# Side-chain swaps in a minibinder against a bacterial DUF4377 domain-containing protein

The target is a bacterial DUF4377 domain-containing protein.

Target sequence: MLNKDLKNYLIALAIMVGFVSCQEESPTRAIITVTTSNGAPAYDGANSCKVILSQQGQINSAGNESNVYKMDYTSSNGSVEFEFVNEAILNIDVEYTTGNDIYTAESVIKLVREELVRKTVVVN

Starting binder sequence: SSYYYLYNLEAFYNYLNYLAKKYGFEKAVEEVKEALKYAPEKHREKLEVYLEDFEERLAAAQQ

Structure prediction before any mutation:
């Protein structure tokens, strides 16, 4: 018993409801890539890099204390991904052990809420 | 001014947030710029990110 105008209105409303219902928050993410000075992935065929993202006691933009510690290893392409709940400015600490040598580097990343941020760190 | 930028950048960032809360973001920006004049090379990358952060917050507050 619905006329064409009511049907079209209900279809438009369903699309709007469906669109809102399908929206998801994008995670706050970082991809860290570790390279040697020549730009190649820091990987020797067996060993990759330890990457630590951290902050302690830092007051964020909302005035709250924020503490973050995440550690993982890069893949053979030199990269590793991390997820977070919110924006932050994090220290990056990298350790690459290959043969009898240990290379370290430190850097910084500024996370953007609900976005992917990429950072390349060179070990020397 | 504070000399935390010589040895403890997390403490310096917290000091900058204190300044921004008490005196406004322009004051925090001034302090980071002053720190960059004298900072060791090893700390410059992090201080540049702090400067960018407070400059963005200053710009947002002026809208």
């Amino acid at each position: 018993m619905l006329n064409k105008d009511l049907k079209n209105y209900l279809i438009a409303l369903a699309i709007m409801v469906g669109f809102v219902s399908c929206q998801e928050e994008s995670p706050t993410r970082a991809i860290i890539t570790v390279t040697t000075s020549n730009g190649a992935p820091a990987y020797d065929g067996a060993n990759s890099c330890k990457v630590i993202l951290s902050q302690q006691g830092q007051i964020n933009s909302a005035g709250n204390e924020s503490n973050v510690y995440k550690m993982d290893y890069t893949s053979s392409n030199g990269s590793v991904e991390f997820e977070f709940v919110n924006e932050a400015i994090l220290n990056i600490d990298v350790e690459y052990t290959t043969g009898n040598d240990i290379y370290t580097a430190e850097s910084v990343i500024k996370l953007v809420r609900e976005e992917l941020v990429r950072k390349t760190v060179v070990v020397n | 001014s504070s000399y935390y930028y010589l040895y403890n950048l997390e403490a310096f960032y917290n000091y900058l947030n204190y300044l921004a809360k008490k005196y406004g973001f322009e004051k925090a920006v001034e302090e980071v710029k002053e720190a960059l004049k004298y900072a060791p090379e090893k700390h410059r990358e992090k201080l540049e990110v702090y400067l960018e952060d407070f400059e963005e917050r200053l710009a947002a507050a002026q809208q």

All structures and binding outcomes here are predicted from modelled complexes, not measured.

## 1. Y13M

Tyr13, in the binder's second helix, rests against the target's Gln58 and Ile89. Once Y13M is made, the binder is predicted to grip the target far more loosely than the template, the best design so far. Methionine finds no steady contact, and binder residues Glu10 and Asn14 lose some of theirs. A flexible chain probably cannot replace the broad ring that braces this patch.

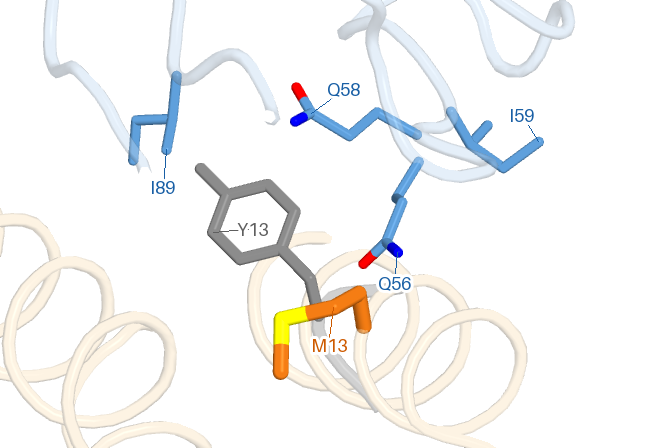
Y13M near target Gln58 and Ile89, with the old side chain gray, the new one orange and target residues blue. The close-ups each come from a single predicted structure, whose polar contacts are dashed; a bond that most other predictions lack is treated as absent in the text.

## 2. E10L, Y13H and N14H

Beside Tyr13, the binder's Glu10 hydrogen-bonds to target Asn91 and the Gln56 backbone, while its Asn14 bonds to the backbone of target Gly57 and Ile59. What E10L, Y13H and N14H do, in the model, is sharply reduce binding. The binder cannot be placed reliably. Leucine's side chain cannot hydrogen-bond and histidine differs from asparagine in shape, but no swap can be blamed individually.

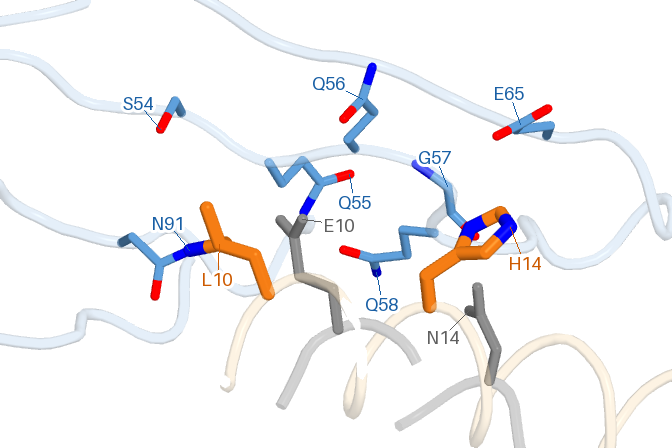
E10L and N14H near target Gln55, Gln56, Gly57, Gln58 and Asn91.

## 3. L9A, K33R and Y38R

The binder's Leu9, in helix 2, and Lys33 and Tyr38, in helix 3, have no steady target contact. In the presence of L9A, K33R and Y38R, predicted binding appears enhanced. The new residues also stay clear of the target, and binder Val49 loses touch with target Lys110, so contacts do not explain the gain. This design becomes the template.

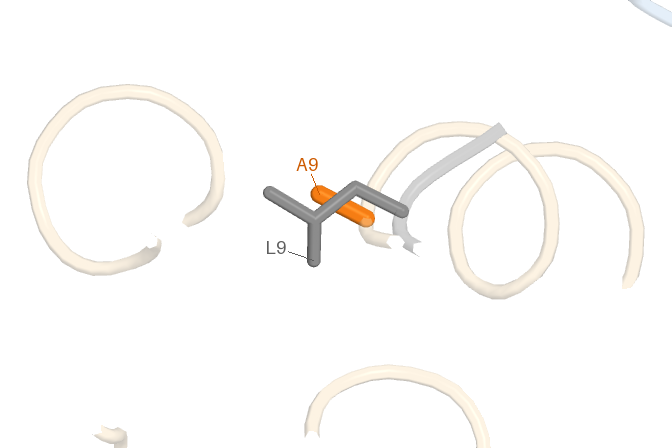
L9A, with no target residue close enough to be drawn.

## 4. Y13L and E45L

Y13L removes the binder's ring from target Gln58 and Ile89. E45L replaces a helix 4 glutamate that touches target Val108, hydrogen-bonds to Ser107 and forms a salt bridge with Lys119. Together they are expected to lower affinity greatly. No dependable binding arrangement emerges. Leucine offers neither an aromatic face nor a charge, and either loss could be responsible.

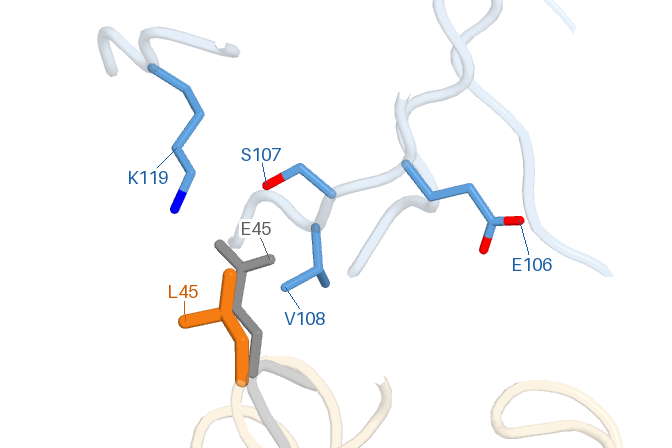
E45L beside target Glu106, Ser107, Val108 and Lys119.

## 5. Y4F, L6E and E10D

The binder's Tyr4 and Leu6, in helix 1, make no lasting target contact. In the current template, Glu10 lies against target Gln55 and hydrogen-bonds to Gln58 and the Gln56 backbone. Carrying Y4F, L6E and E10D, the design is predicted to bind much like the template. Asp10 keeps those interactions and also leans on Gln56, suggesting that a shorter acid suffices, while Phe4 and Glu6 stay off the interface. The template is unchanged.

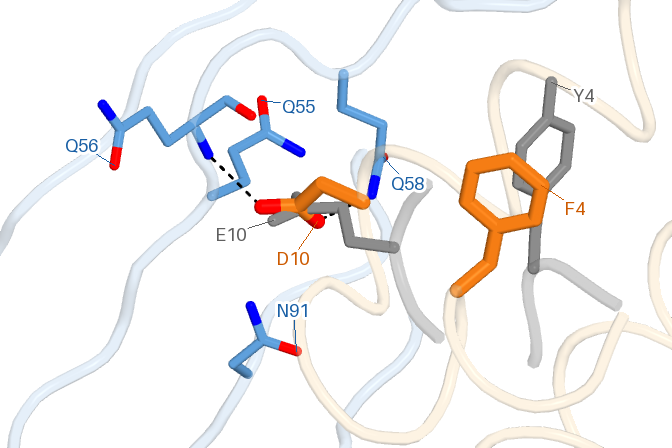
E10D and Y4F, with target Gln55, Gln56, Gln58 and Asn91.

## 6. K46Y

Lys46, in binder helix 4, hydrogen-bonds to target Asn91 and touches Val108. Once K46Y is made, the modelled binder holds the target more loosely than the template does. Tyrosine lies against Ser107 and Val108 and bonds to the Ser107 backbone, but gives up Asn91. In this template, the new contacts apparently do not repay the loss of that bond or of the positive charge.

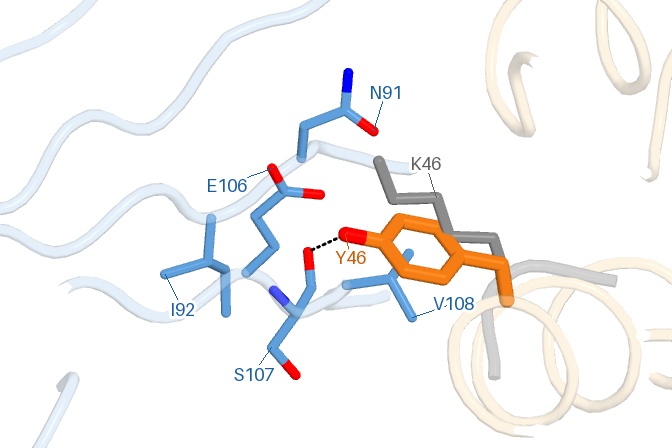
K46Y among target Asn91, Glu106, Ser107 and Val108.

## 7. N14Y and V49Y

The binder's Asn14 bonds to the target backbone at Gly57 and Ile59, and its Val49 sits against target Ile89 and Val108. The predicted effect of N14Y with V49Y is to reduce binding severely. The model finds no convincing placement. Both swaps put a large ring where a small side chain fits closely, so crowding at either site is plausible.

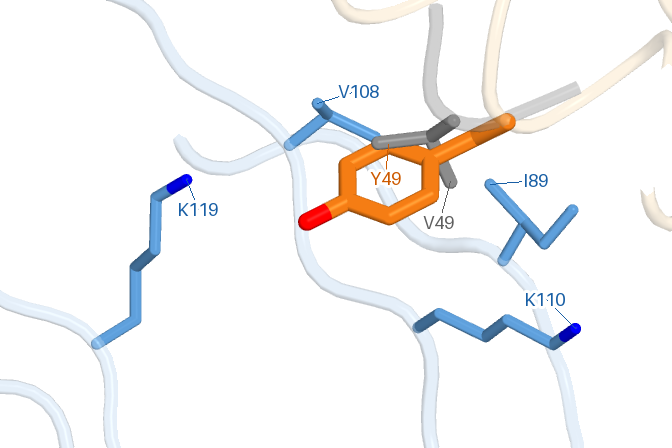
V49Y near target Ile89, Val108, Lys110 and Lys119.

## 8. F25L and L58E

Neither Phe25, in binder helix 3, nor Leu58, in helix 4, steadily touches the target. With F25L and L58E present, computed binding appears essentially unaffected. The replacements make no lasting contact either, which probably explains the tolerance. The template stays as it is.

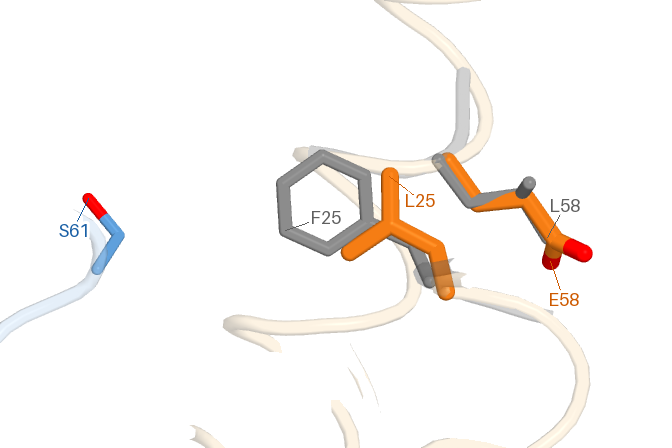
F25L and L58E, with target Ser61.

## 9. Y13F, E45I and D53Y

These swaps remove the hydroxyl of binder Tyr13, beside target Gln58 and Ile89, and the charges of binder Glu45 and Asp53, which pair with target Lys119 and Lys110 respectively. Y13F, E45I and D53Y are expected to lower affinity steeply. The binder's position becomes uncertain. Losing the salt bridges is a likely cause, so this design says little about phenylalanine alone.

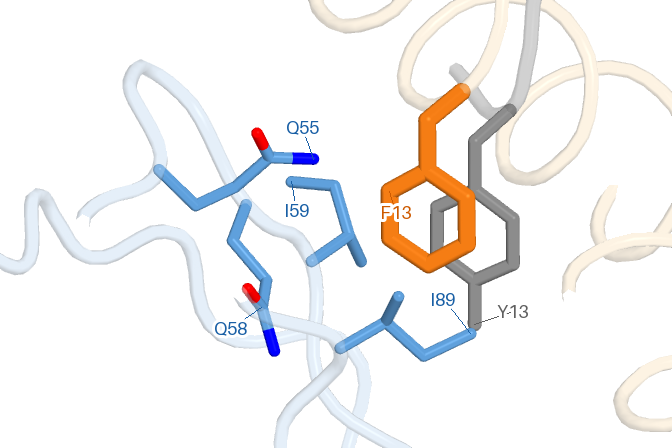
Y13F near target Gln55, Gln58, Ile59 and Ile89.

## 10. E56W

Glu56, in binder helix 4, forms a salt bridge with target Lys110. Carrying E56W, the design is predicted to be a far weaker binder than the template. No trustworthy complex is obtained. Tryptophan removes the charge and adds considerable bulk, and either could disturb the pairing around Lys110.

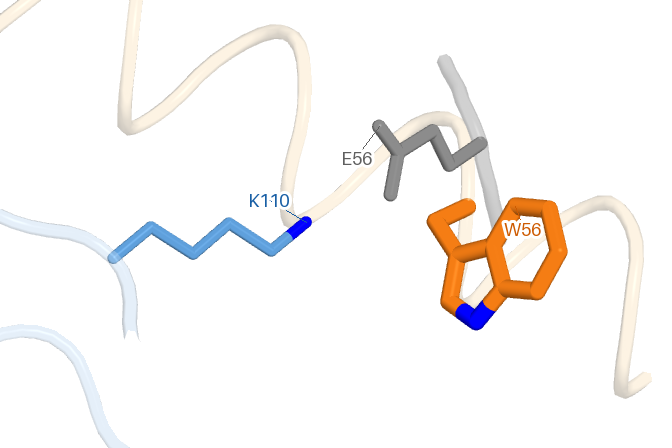
E56W beside target Lys110.

## 11. E10I and L58E

The binder's Glu10 bonds to target Gln58 and the Gln56 backbone, whereas its Leu58 has no steady partner. Once E10I and L58E are made, the predicted grip is much looser than the template's. The binder has no well-defined position. Because L58E is tolerated in design 8, suspicion falls on isoleucine, whose side chain cannot hydrogen-bond to this polar strand.

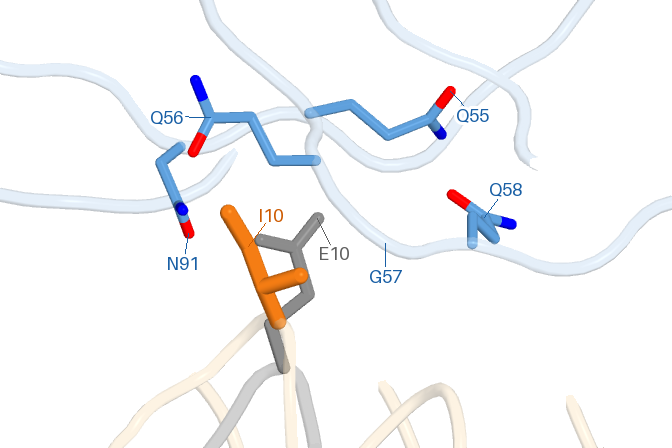
E10I near target Gln55, Gln56, Gln58 and Asn91.

## 12. V29I and D53E

Val29, in binder helix 3, makes no steady target contact, while binder Asp53 touches target Ile89 and pairs with Lys110. What V29I and D53E do, by prediction, is greatly reduce binding. Glu53 still meets Ile89 but loses Lys110, suggesting that the longer acid misplaces its charge. Ile29 remains off the interface, though an effect on the binder's fold cannot be excluded.

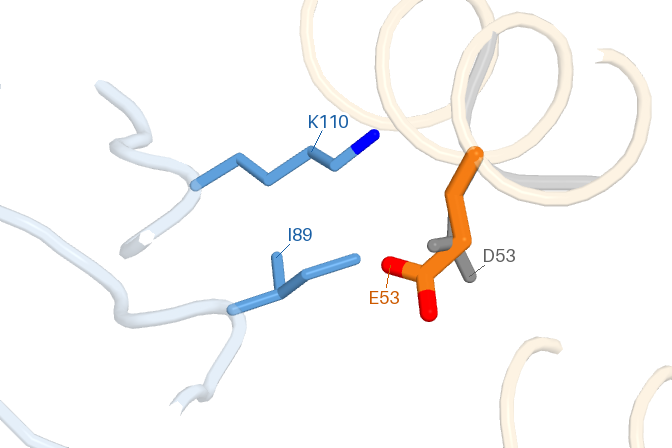
D53E beside target Ile89 and Lys110.

## 13. E10S

The binder's Glu10 engages target Gln55, Gln56 and Gln58. In the presence of E10S, modelled binding appears greatly diminished. Serine hydrogen-bonds to target Asn91 but loses the glutamine contacts. Polarity alone seems insufficient, as the small hydroxyl probably cannot span this site as a carboxylate can.

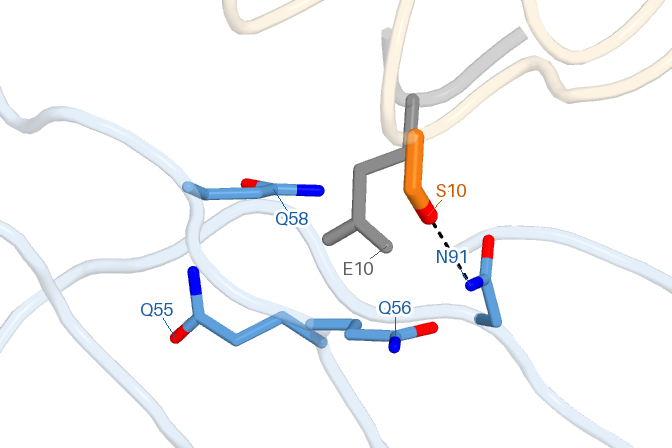
E10S with target Gln55, Gln56, Gln58 and Asn91.

## 14. E45R and K46R

The binder's Glu45 pairs with target Lys119, and its Lys46 bonds to target Asn91. E45R and K46R are expected to lower affinity markedly. The model cannot settle on a complex. Reversing the charge at position 45 would turn attraction to Lys119 into repulsion, although the bulkier Arg46 may also contribute.

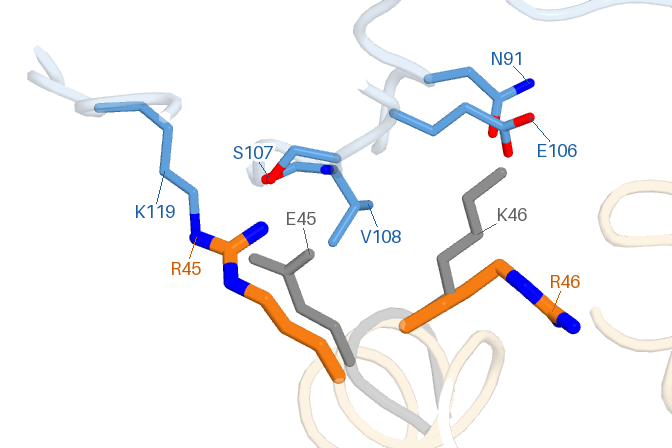
E45R and K46R laid onto the earlier design's pose, near target Asn91, Ser107, Val108 and Lys119.

## 15. E10D

This swap alone shortens the binder acid that meets target Gln55, Gln56 and Gln58. Carrying E10D, the design is predicted to be a stronger binder than the template. Asp10 keeps those contacts and adds a hydrogen bond to target Asn91, while binder Arg57 comes to touch target Ser61. The shorter acid probably fits this polar cluster better. In design 5, where the Asn91 bond is absent, the accompanying swaps may mask the benefit. This design becomes the template.

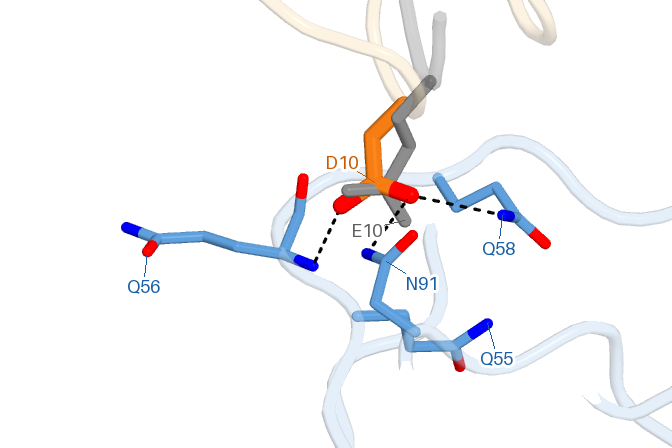
E10D among target Gln55, Gln56, Gln58 and Asn91.

## 16. D10T and E56D

The binder's Asp10 bonds to target Gln56, Gln58 and Asn91, and its Glu56 pairs with target Lys110. Once D10T and E56D are made, the binder is expected to hold the target far more loosely. Thr10 merely touches Gln58, and binder Arg57 leaves target Ser61. Asp56 keeps the salt bridge and binder Asp53 moves snugly against Lys110, so the lost bonds at position 10 are the likelier cause.

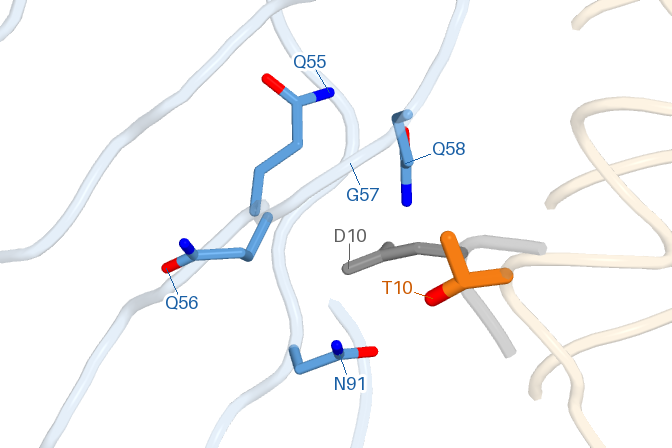
D10T near target Gln55, Gln56, Gln58 and Asn91.

## 17. N14K

The binder's Asn14 lies along target Gln58 and Ile59, bonding to the backbone of Gly57 and Ile59. What N14K does, in the model, is reduce binding drastically. Lysine finds no steady partner, and binder Asp10 and Asn17 lose their own bonds to the target backbone. Asparagine's short amide, which both donates and accepts hydrogen bonds, probably keeps the helix aligned with this strand.

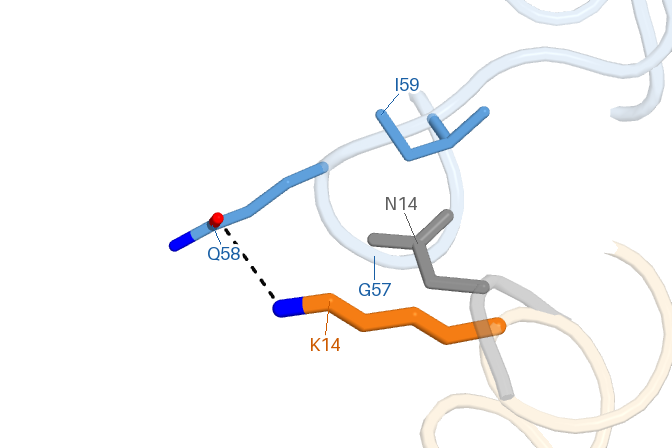
N14K beside target Gly57, Gln58 and Ile59.

## 18. N17R and K46Y

Asn17, in binder helix 2, bonds to the backbone of target Ile59, while binder Lys46 meets target Asn91 and Val108. In the presence of N17R and K46Y, predicted binding appears enhanced. Arg17 lies against Ile59 and reaches the backbone of target Asn60. Tyr46 meets Ser107 and Val108 as in design 6, and binder Arg57 no longer nestles against target Ser61.

Since K46Y alone is unfavorable in design 6, Arg17 may supply the gain. Alternatively, Asp10 now bonds to Asn91 and may make Lys46 dispensable. No design separates these explanations, and both swaps enter the template.

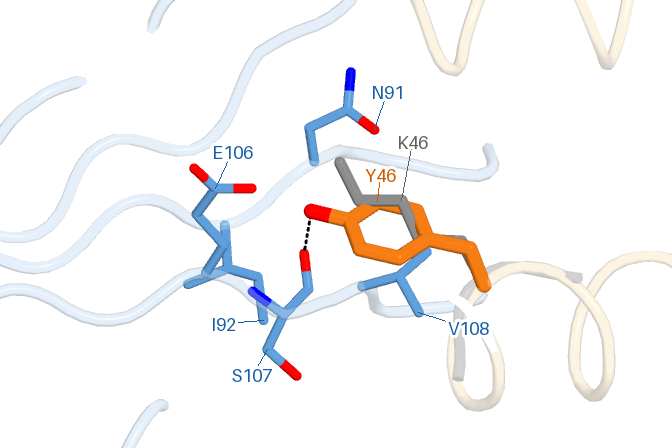
K46Y with target Asn91, Glu106, Ser107 and Val108.

## The final design and the target's preferences

Design 18 is the best overall, carrying L9A, E10D, N17R, K33R, Y38R and K46Y. It is predicted to bind far better than the starting design, with a confidently modelled interface.

Final binder sequence: SSYYYLYNADAFYNYLRYLAKKYGFEKAVEEVREALKRAPEKHREYLEVYLEDFEERLAAAQQ

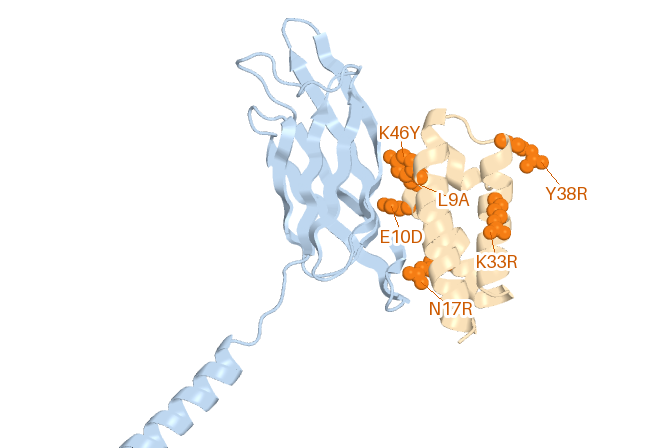
The final complex, with the target pale blue, the binder pale orange and side chains that differ from the start as orange spheres.

On binder helix 2, the predictions favor an acid at position 10, preferably aspartate, to bond with target Gln56, Gln58 and Asn91. They favor tyrosine at 13, against Gln58 and Ile89, and asparagine at 14, along the strand backbone. Arg17 extends this contact to Asn60, though it is supported only in combination with Tyr46.

On helix 4, the favored arrangement has Val49 and Tyr50 covering target Ile89, with acids on either side: Glu45 facing Lys119, and Asp53 and Glu56 facing Lys110. Position 46 lies against Val108, and tyrosine there seems to depend on the rest of the binder. Arg57 adds a hydrogen bond to target Ser61.

The predictions disfavor hydrophobic or small hydroxyl side chains at 10, methionine at 13, lysine at 14 and tryptophan at 56. Combined swaps also caution against removing or reversing the charge at 45, enlarging Val49 and lengthening Asp53.